Designing a nanobody against the GrpE protein homolog from Bacillariophyta

Target sequence: MLDALDNFDRAFGSVEAESDFEKEVEAKYKAAYDLILETFKKLGVEQVETVGVEFDYEFHQAVMQKPSEEYEEGIVCEELAKGFKLNDQLIRAAMVVVAV

Starting nanobody, numbered sequentially rather than by an antibody scheme: EVQLVESGGGLVRAGGSLRLSCAASLRTSDIEFLVYGWFRQDPGKEREFVAAISSDGRITSYPDSVKGRFTISKDNARNAVYLQMNNLKPEDTAVYYCAVLVLGLRSDELSLYWGQGTQVTVSS

Predicted complex (target, then binder):
Amino acid sequence: MLDALDNFDRAFGSVEAESDFEKEVEAKYKAAYDLILETFKKLGVEQVETVGVEFDYEFHQAVMQKPSEEYEEGIVCEELAKGFKLNDQLIRAAMVVVAV
Amino acid sequence: EVQLVESGGGLVRAGGSLRLSCAASLRTSDIEFLVYGWFRQDPGKEREFVAAISSDGRITSYPDSVKGRFTISKDNARNAVYLQMNNLKPEDTAVYYCAVLVLGLRSDELSLYWGQGTQVTVSS
Repeated sequence: MLDALDNFDRAFGSVEAESDFEKEVEAKYKAAYDLILETFKKLGVEQVETVGVEFDYEFHQAVMQKPSEEYEEGIVCEELAKGFKLNDQLIRAAMVVVAV
Repeated sequence: EVQLVESGGGLVRAGGSLRLSCAASLRTSDIEFLVYGWFRQDPGKEREFVAAISSDGRITSYPDSVKGRFTISKDNARNAVYLQMNNLKPEDTAVYYCAVLVLGLRSDELSLYWGQGTQVTVSS
């Protein structure tokens, strides 16, 4: 029962699959991953948004700051570790890098 | 390498109570437990969310269908999760599954583990 995500990495090794079999395997892995995420969304579990949003001290832990060509000052420019929340309450802060 | 074992199911009359248990068997330091949950499934129907609790026990979640009747709890010392089901109704009849969402600390991947299920039957 625990292998859906473990099989996930193996399937994506075939980036430009030409055969019907390779395309079918890739599609099945994406469907399984989405199903797991949808199940946990029903529980009220969500990932903390990171790259591209304004830094939020309630949900993010800034590990470092660095200049960014892509993002304005105060915007999260990199995710170092995933964060999670349950019913909008913090379970685990995301560790991020903030643009300066 | 997480193993979940449910127990406590059985036959009960409407209005009665049952307490389900889920023991988690741990082994590795490379994962972080995030959320434990209970789900249920009638034959021929989709699996239904019943209750969730954060791994530290502080945050709980329930759908309206069981709110006020079911309580999820966690014993930090025993690494066990419980579902107290009160005022049971025939529509609560189902196989109940324990589940846990974990995060691989090296892989940064989510994994979902399920138990084998325990039958709850509520007679009218």

All structures and binding outcomes here come from prediction, and none has been measured.

1. Q: In predicted binding, is changing the binder's Leu103 to Val an improvement or a regression over the starting design? A: An improvement. This CDR3 residue rests against the target's Phe84 and Arg92 both before and after. The binder shifts, however, and its Asp108 gains a salt bridge with target Arg92 and a hydrogen bond to the backbone of target Lys82. The shorter side chain may let the loop settle closer while keeping its nonpolar contact. Val103 is carried forward.

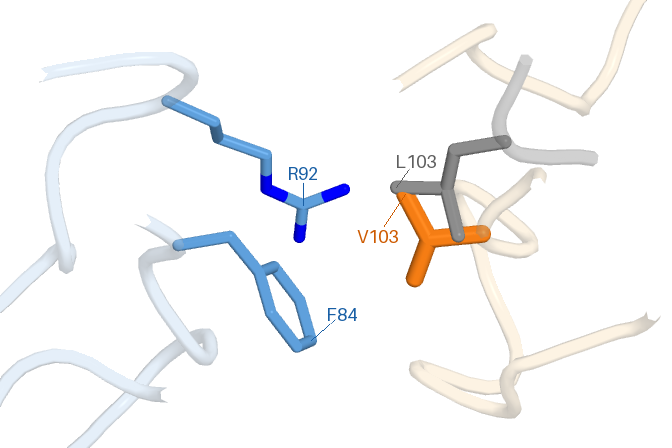
Leu103 to Val beside target Phe84 and Arg92, with the old side chain gray, the new one orange and target residues blue. Only one of the repeated predictions is pictured each time, with dashes for its possible hydrogen bonds; some don't hold up in repeat predictions, and the text doesn't count them.

2. Q: Is Leu110 to Met predicted to make this nanobody a weaker binder? A: Yes, weaker than the best design so far. Leu110 in CDR3 lies against the target's Phe84, and the methionine design cannot be placed reliably on the target. Both side chains are hydrophobic, so branched leucine may simply fit the ring better than a longer, more flexible chain. Leu110 stays.

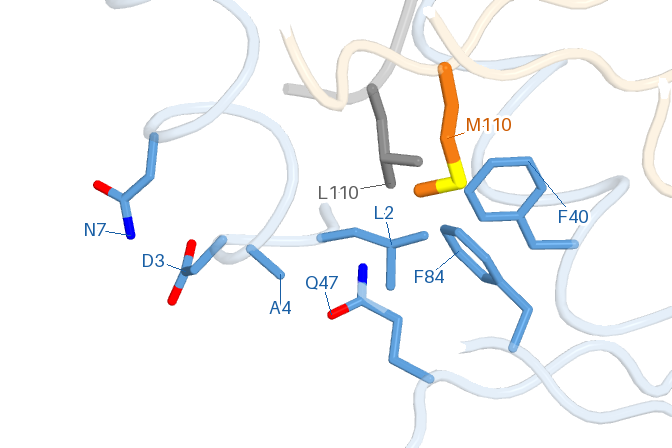
Leu110 to Met, with target residues including Asn7, Phe40 and Phe84.

3. Q: With Val35 to Trp and Ser61 to Asn together, is predicted binding increased, decreased or unchanged? A: Decreased. Val35 in CDR1 sits against the target's Phe40, while Ser61 in CDR2 only grazes target Leu43. After the substitutions, the binder's position is uncertain. Tryptophan may be too bulky for the space valine fills, but the two effects cannot be separated. Neither substitution is kept.

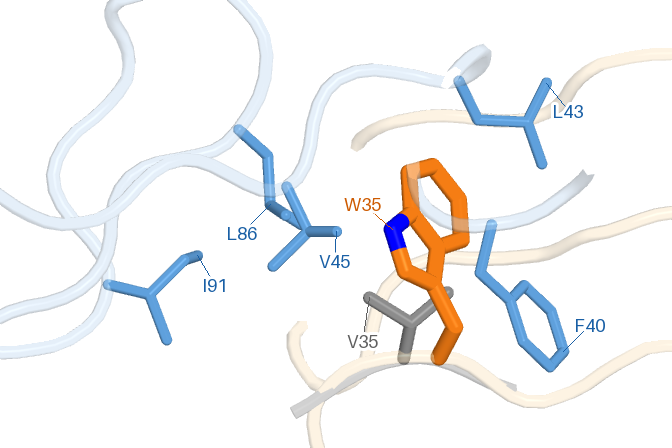
Val35 to Trp, with target Phe40, Leu43, Val45, Leu86 and Ile91.

4. Q: What does Ser107 to Phe do to the binder's predicted affinity? A: Lowers it sharply. Ser107 in CDR3 has no lasting contact with the target, yet phenylalanine leaves the complex without a dependable arrangement. The contacts do not explain this, though a large ring could disturb the loop next to the binder's Asp108. Ser107 stays.

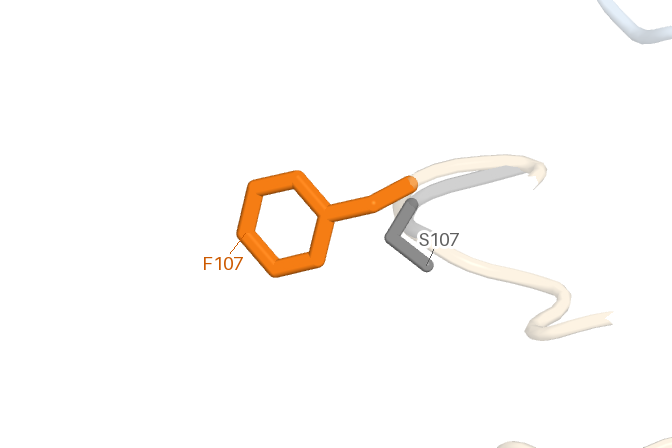
Ser107 to Phe, with no target residue near enough to be drawn.

5. Q: Is the design with Glu32 to Tyr and Leu110 to Met a predicted improvement or a regression over the best design so far? A: A large regression. Glu32 in CDR1 forms a salt bridge with the target's Arg92, and the binder's Leu110 meets target Phe84. With both replaced, no clear binding mode emerges. The pair fares worse than Met110 did alone, which suggests an added cost from tyrosine, perhaps because it cannot pair with a positive charge as glutamate does. Both substitutions are dropped.

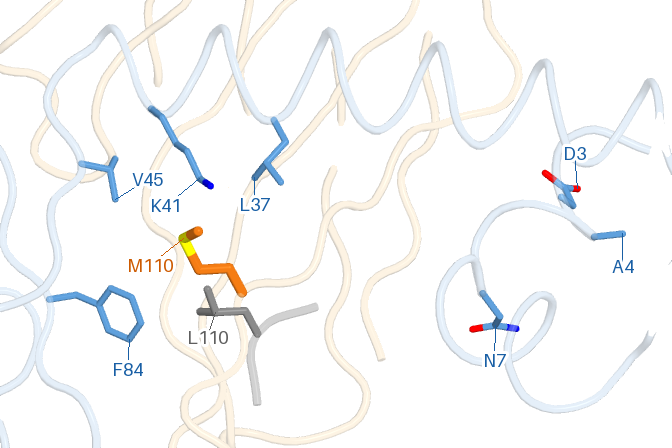
Leu110 to Met in the design that also has Tyr32, with target residues including Leu37, Val45 and Phe84.

6. Q: Does Val103 to Ser weaken the nanobody's predicted binding? A: Yes, it does. Serine makes a hydrogen bond to the target's Arg92 but gives up valine's packing against that residue and Phe84. The binder's Asp108 also loses both interactions it gained in design 1. Taken with the leucine result, this suggests that the position suits a side chain that is compact and also nonpolar. Val103 stays.

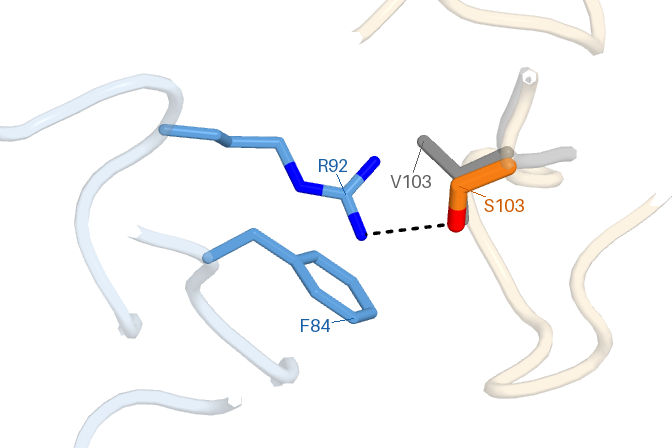
Val103 to Ser, with target Phe84 and Arg92.

7. Q: Is modelled binding increased, decreased or unchanged by Ser111 to Tyr? A: Essentially unchanged. Ser111 in CDR3 has no consistent partner, and tyrosine only brushes the target's Phe8. The binder moves, gaining hydrogen bonds from its Arg58 to the backbone of target Leu90 and from its Thr60 backbone to target Asn87. These extra contacts bring no net advantage, and the substitution is not kept.

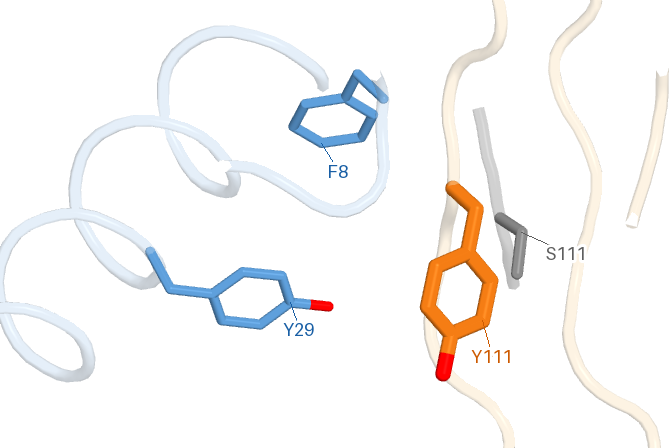
Ser111 to Tyr, with target Phe8 and Tyr29 and the earlier binder overlaid on the new pose.

8. Q: What does Glu109 to Val do to the binder's expected affinity? A: Lowers it. Glu109 in CDR3 makes only glancing contact with the target's Asn7, and valine finds no stable partner. So small a contact hardly accounts for the result. One possibility is that this part of the loop prefers a charged, well-hydrated side chain. Glu109 stays.

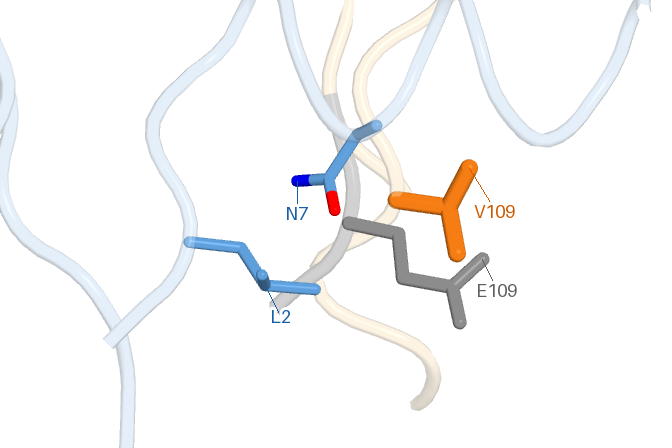
Glu109 to Val, with target Leu2 and Asn7.

9. Q: In predicted binding, is Arg58 to Gln an improvement or a regression over the best design so far? A: Neither; it performs on par. Arg58 in CDR2 does not engage the target consistently, and glutamine just reaches target Gln89. The positive charge seems to matter little at this edge of the interface. Arg58 is retained.

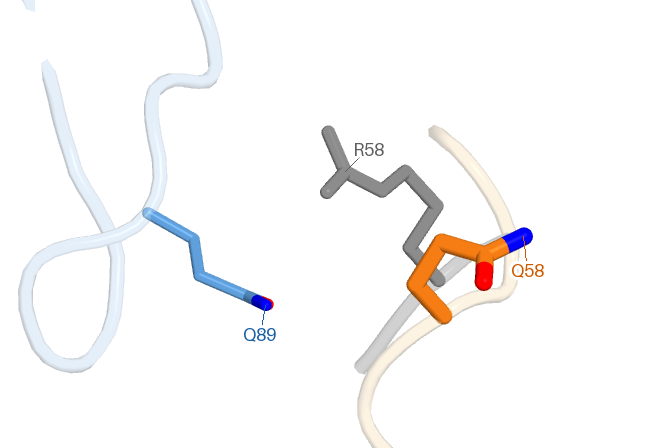
Arg58 to Gln, with target Gln89.

10. Q: Are Leu101 to Lys and Leu112 to Ala together predicted to make a weaker binder? A: Yes, much weaker. Both CDR3 leucines press against the target's Phe40, and Leu112 also covers target Tyr33, Ile36 and Leu37 on the same helical face. The new design has no well-defined position on the target. Putting a charge on this nonpolar surface and shrinking a side chain that covers it could each be costly, but their shares are unknown. Both leucines stay.

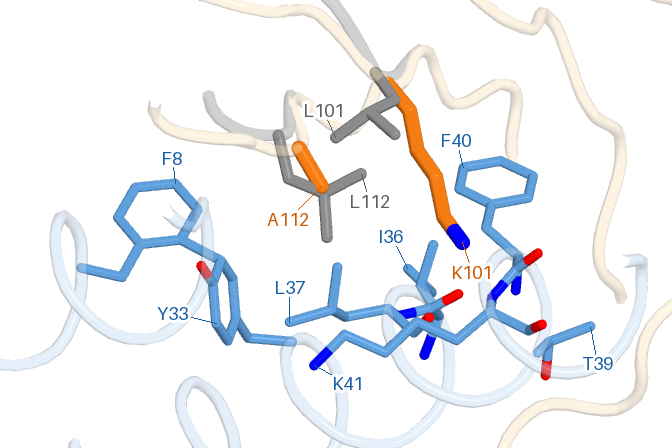
Leu101 to Lys and Leu112 to Ala overlaid on the earlier pose, with target residues including Tyr33, Ile36, Leu37 and Phe40.

11. Q: Does Glu109 to Trp leave predicted binding increased, decreased or unchanged? A: Decreased. Glutamate's faint contact with target Asn7 disappears, and tryptophan, despite its reach, makes no lasting replacement. A small and a large hydrophobic residue have now both done worse here. That fits a preference for charge or polarity, although the contacts offer no clear cause. Glu109 stays.

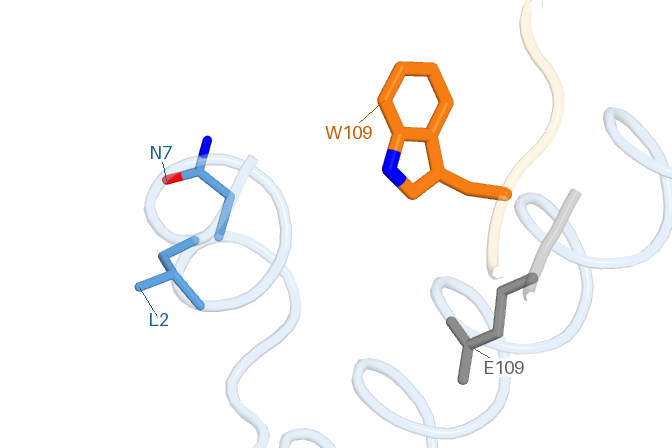
Glu109 to Trp, with target Leu2 and Asn7.

12. Q: What does Ser111 to Asp do to the binder's predicted affinity? A: Raises it. Where serine has no regular partner, aspartate lightly touches the target's Tyr33. A carboxylate can accept a hydrogen bond from a tyrosine hydroxyl, which may make it a good neighbour, though the contact in this design is too slight to settle the reason. Asp111 is carried forward with Val103.

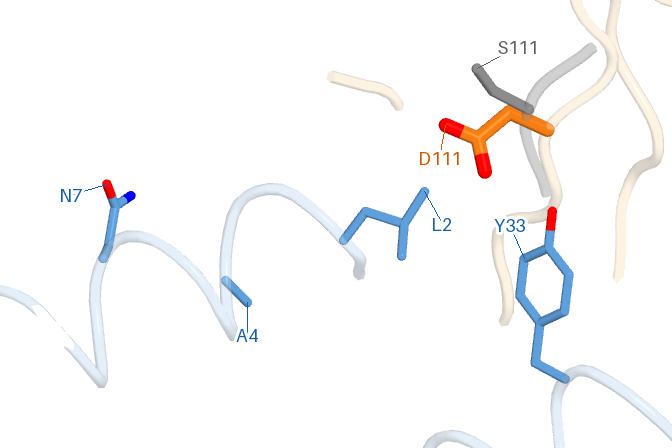
Ser111 to Asp, with target Leu2, Ala4, Asn7 and Tyr33.

13. Q: Is the design with Ser61 to Gln and Gly104 to Ile a predicted improvement or a regression over the best design so far? A: An improvement. Ser61 hardly reaches the target's Leu43, whereas the longer glutamine lies against it and hydrogen bonds to its backbone. Position 104 in CDR3 makes no persistent contact as either glycine or isoleucine. Gln61 offers the more visible explanation, but Ile104 could help by restricting the loop, and neither is tested alone. Both are carried forward.

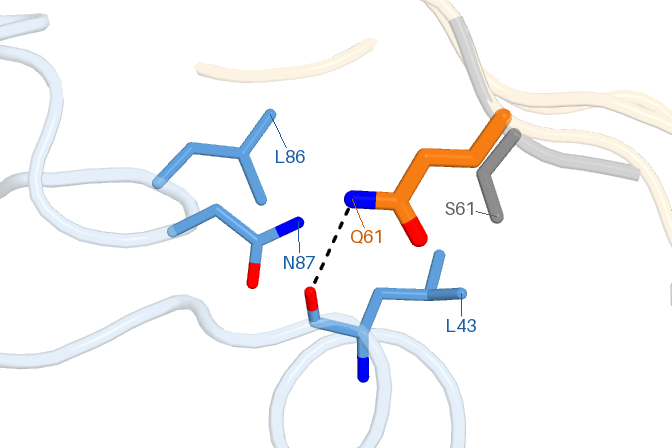
Ser61 to Gln, with target Leu43, Leu86 and Asn87.

14. Q: Is Asp108 to Leu expected to make the nanobody a weaker binder? A: Yes, far weaker. Asp108 in CDR3 forms salt bridges with the target's Lys82 and Arg92, hydrogen bonds to the Lys82 backbone and nestles against Ala81 and Lys82. Leucine's side chain can make none of the polar interactions, and the modelled complex becomes uncertain. Those interactions apparently outweigh any repulsion between aspartate and the target's nearby Glu79. Asp108 stays.

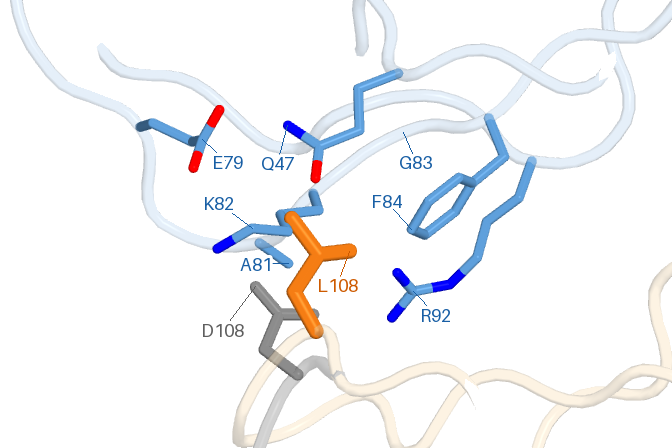
Asp108 to Leu overlaid on the earlier pose, with target residues including Glu79, Ala81, Lys82 and Arg92.

15. Q: With Leu101 to Phe and Asp108 to Tyr together, is computed binding increased, decreased or unchanged? A: Greatly decreased. Leu101 fits against the target's Phe40 and Val45, while Asp108 pairs with target Lys82 and Arg92. With aromatic rings at both positions, the binder cannot be placed with confidence. Crowding at 101 and lost charge at 108 are both plausible, and this design cannot distinguish them. Neither substitution is kept.

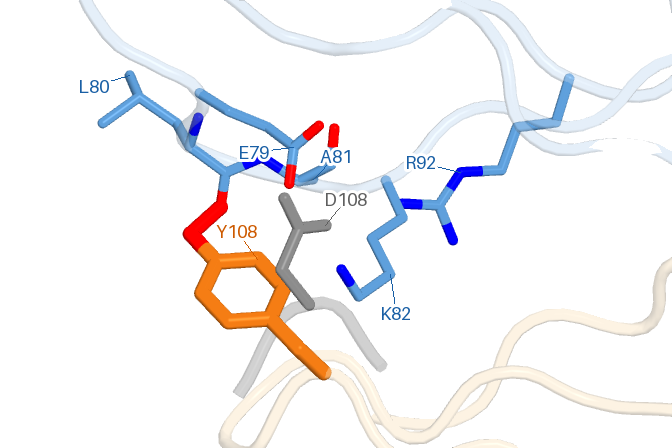
Asp108 to Tyr in the design that also has Phe101, with target Glu79, Leu80, Ala81, Lys82 and Arg92.

16. Q: What does Asp108 to Tyr alone do to predicted affinity? A: Lowers it greatly. Neutral tyrosine cannot replace the salt bridges to target Lys82 and Arg92, and again no reliable arrangement appears. This substitution is enough for a large loss without Phe101, whose own effect remains unknown. Leucine and tyrosine fare alike, pointing to a need for aspartate's charge, its small size or both. Asp108 stays.

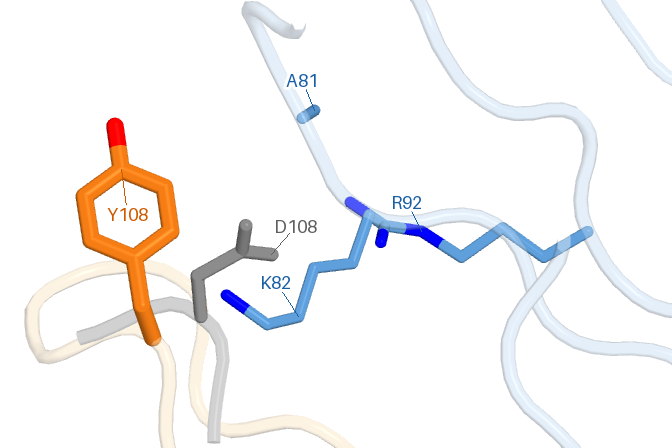
Asp108 to Tyr overlaid on the earlier pose, with target Ala81, Lys82 and Arg92.

17. Q: In predicted binding, is Leu101 to Tyr an improvement or a regression over the best design so far? A: A large regression. Tyrosine keeps leucine's contacts with target Phe40 and Val45 and adds target Leu37. Elsewhere, the binder's Leu34 and Val103 lose their packing against target Arg92, and its Gln61 loses the hydrogen bond to target Leu43. The larger ring seems to gain local contact at the expense of the wider fit. Leu101 stays.

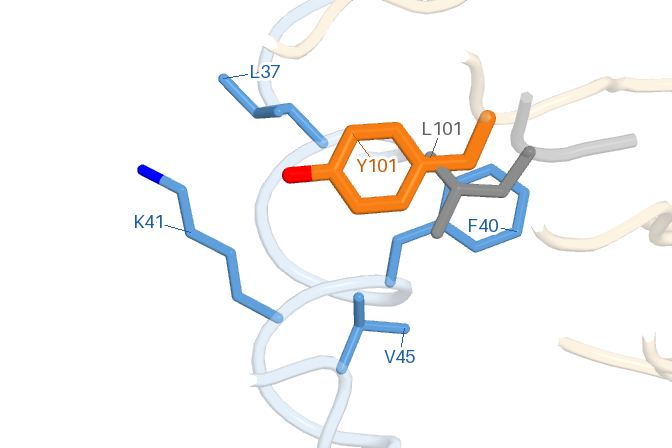
Leu101 to Tyr, with target Leu37, Phe40, Lys41 and Val45.

18. Q: Does Gly37 to Trp weaken the nanobody's modelled binding? A: Yes, by a wide margin. Gly37 in CDR1 skims the target's Phe40, whereas tryptophan leans on target Leu43 and Val45, and the binder shifts. Its Val35 and Gln61 now meet target Leu86, and its Phe39 meets target Leu43. In exchange, its Glu32, Leu34 and Val35 lose their packing against target Arg92, Phe84 and Phe40, respectively. The added bulk probably pushes CDR1 out of a more favorable position. Gly37 stays.

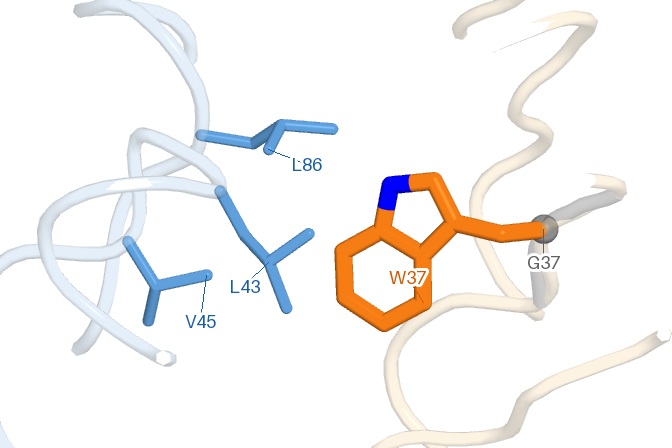
Gly37 to Trp, with target Leu43, Val45 and Leu86 and the earlier binder overlaid on the new pose.

19. Q: With Ile104 to Val and Asp111 to Tyr together, is predicted binding increased, decreased or unchanged? A: Greatly decreased. In the best design so far, Asp111 hydrogen bonds to the target's Tyr33, and Ile104 has no firm contact. The new design's placement is unresolved. Losing the aspartate may matter, but tyrosine matched serine at 111 in design 7, so Val104 or the altered surroundings may contribute too. Neither substitution is kept.

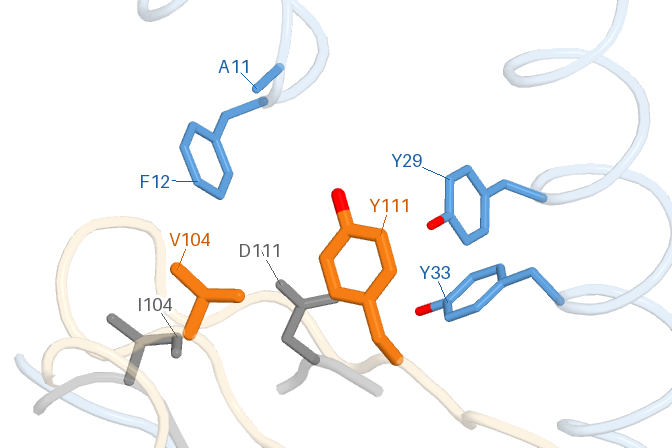
Asp111 to Tyr and Ile104 to Val, with target Ala11, Phe12, Tyr29 and Tyr33.

The best design overall is design 13, which carries Ser61 to Gln, Leu103 to Val, Gly104 to Ile and Ser111 to Asp. It is predicted to bind far better than the starting nanobody, with moderate confidence in the modelled interface.

Final sequence: EVQLVESGGGLVRAGGSLRLSCAASLRTSDIEFLVYGWFRQDPGKEREFVAAISSDGRITQYPDSVKGRFTISKDNARNAVYLQMNNLKPEDTAVYYCAVLVVILRSDELDLYWGQGTQVTVSS

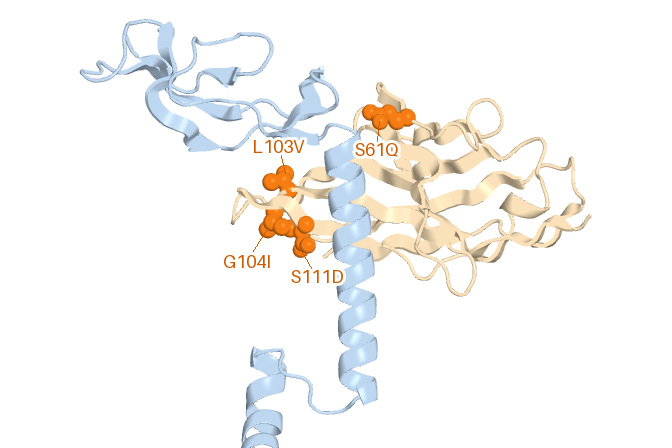
The whole final complex, with the target pale blue, the binder pale orange and the side chains that differ from the start as orange spheres.

Against this target, the predictions favor a closely fitted hydrophobic surface supported by acidic side chains. The binder's Val35, Leu101 and Leu112, with framework Phe39, Phe49 and Trp114, cover the target's helical face from Tyr29 to Leu43, especially Phe40. The binder's Leu34, Val103 and Leu110 gather around target Phe84. Branched aliphatic residues do best among those tried: leucine at 101, 110 and 112, and valine at 35 and 103, though 35 and 112 are only changed alongside other positions.

Among polar contacts, the predictions most clearly favor aspartate at binder position 108, pairing with target Lys82 and Arg92. They also favor the binder's Asp111 near target Tyr33 and, on the evidence of paired substitutions, its Glu32 beside target Arg92 and its Gln61 at the backbone of target Leu43, accompanied by Ile104.

The predictions disfavor removing the acid at binder position 108, placing large aromatic rings at 37, 101 or 107, and making 109 hydrophobic. Even positions with little target contact can be sensitive, and a new contact is a poor trade when it displaces the existing fit around the target's Phe40, Phe84 and Arg92.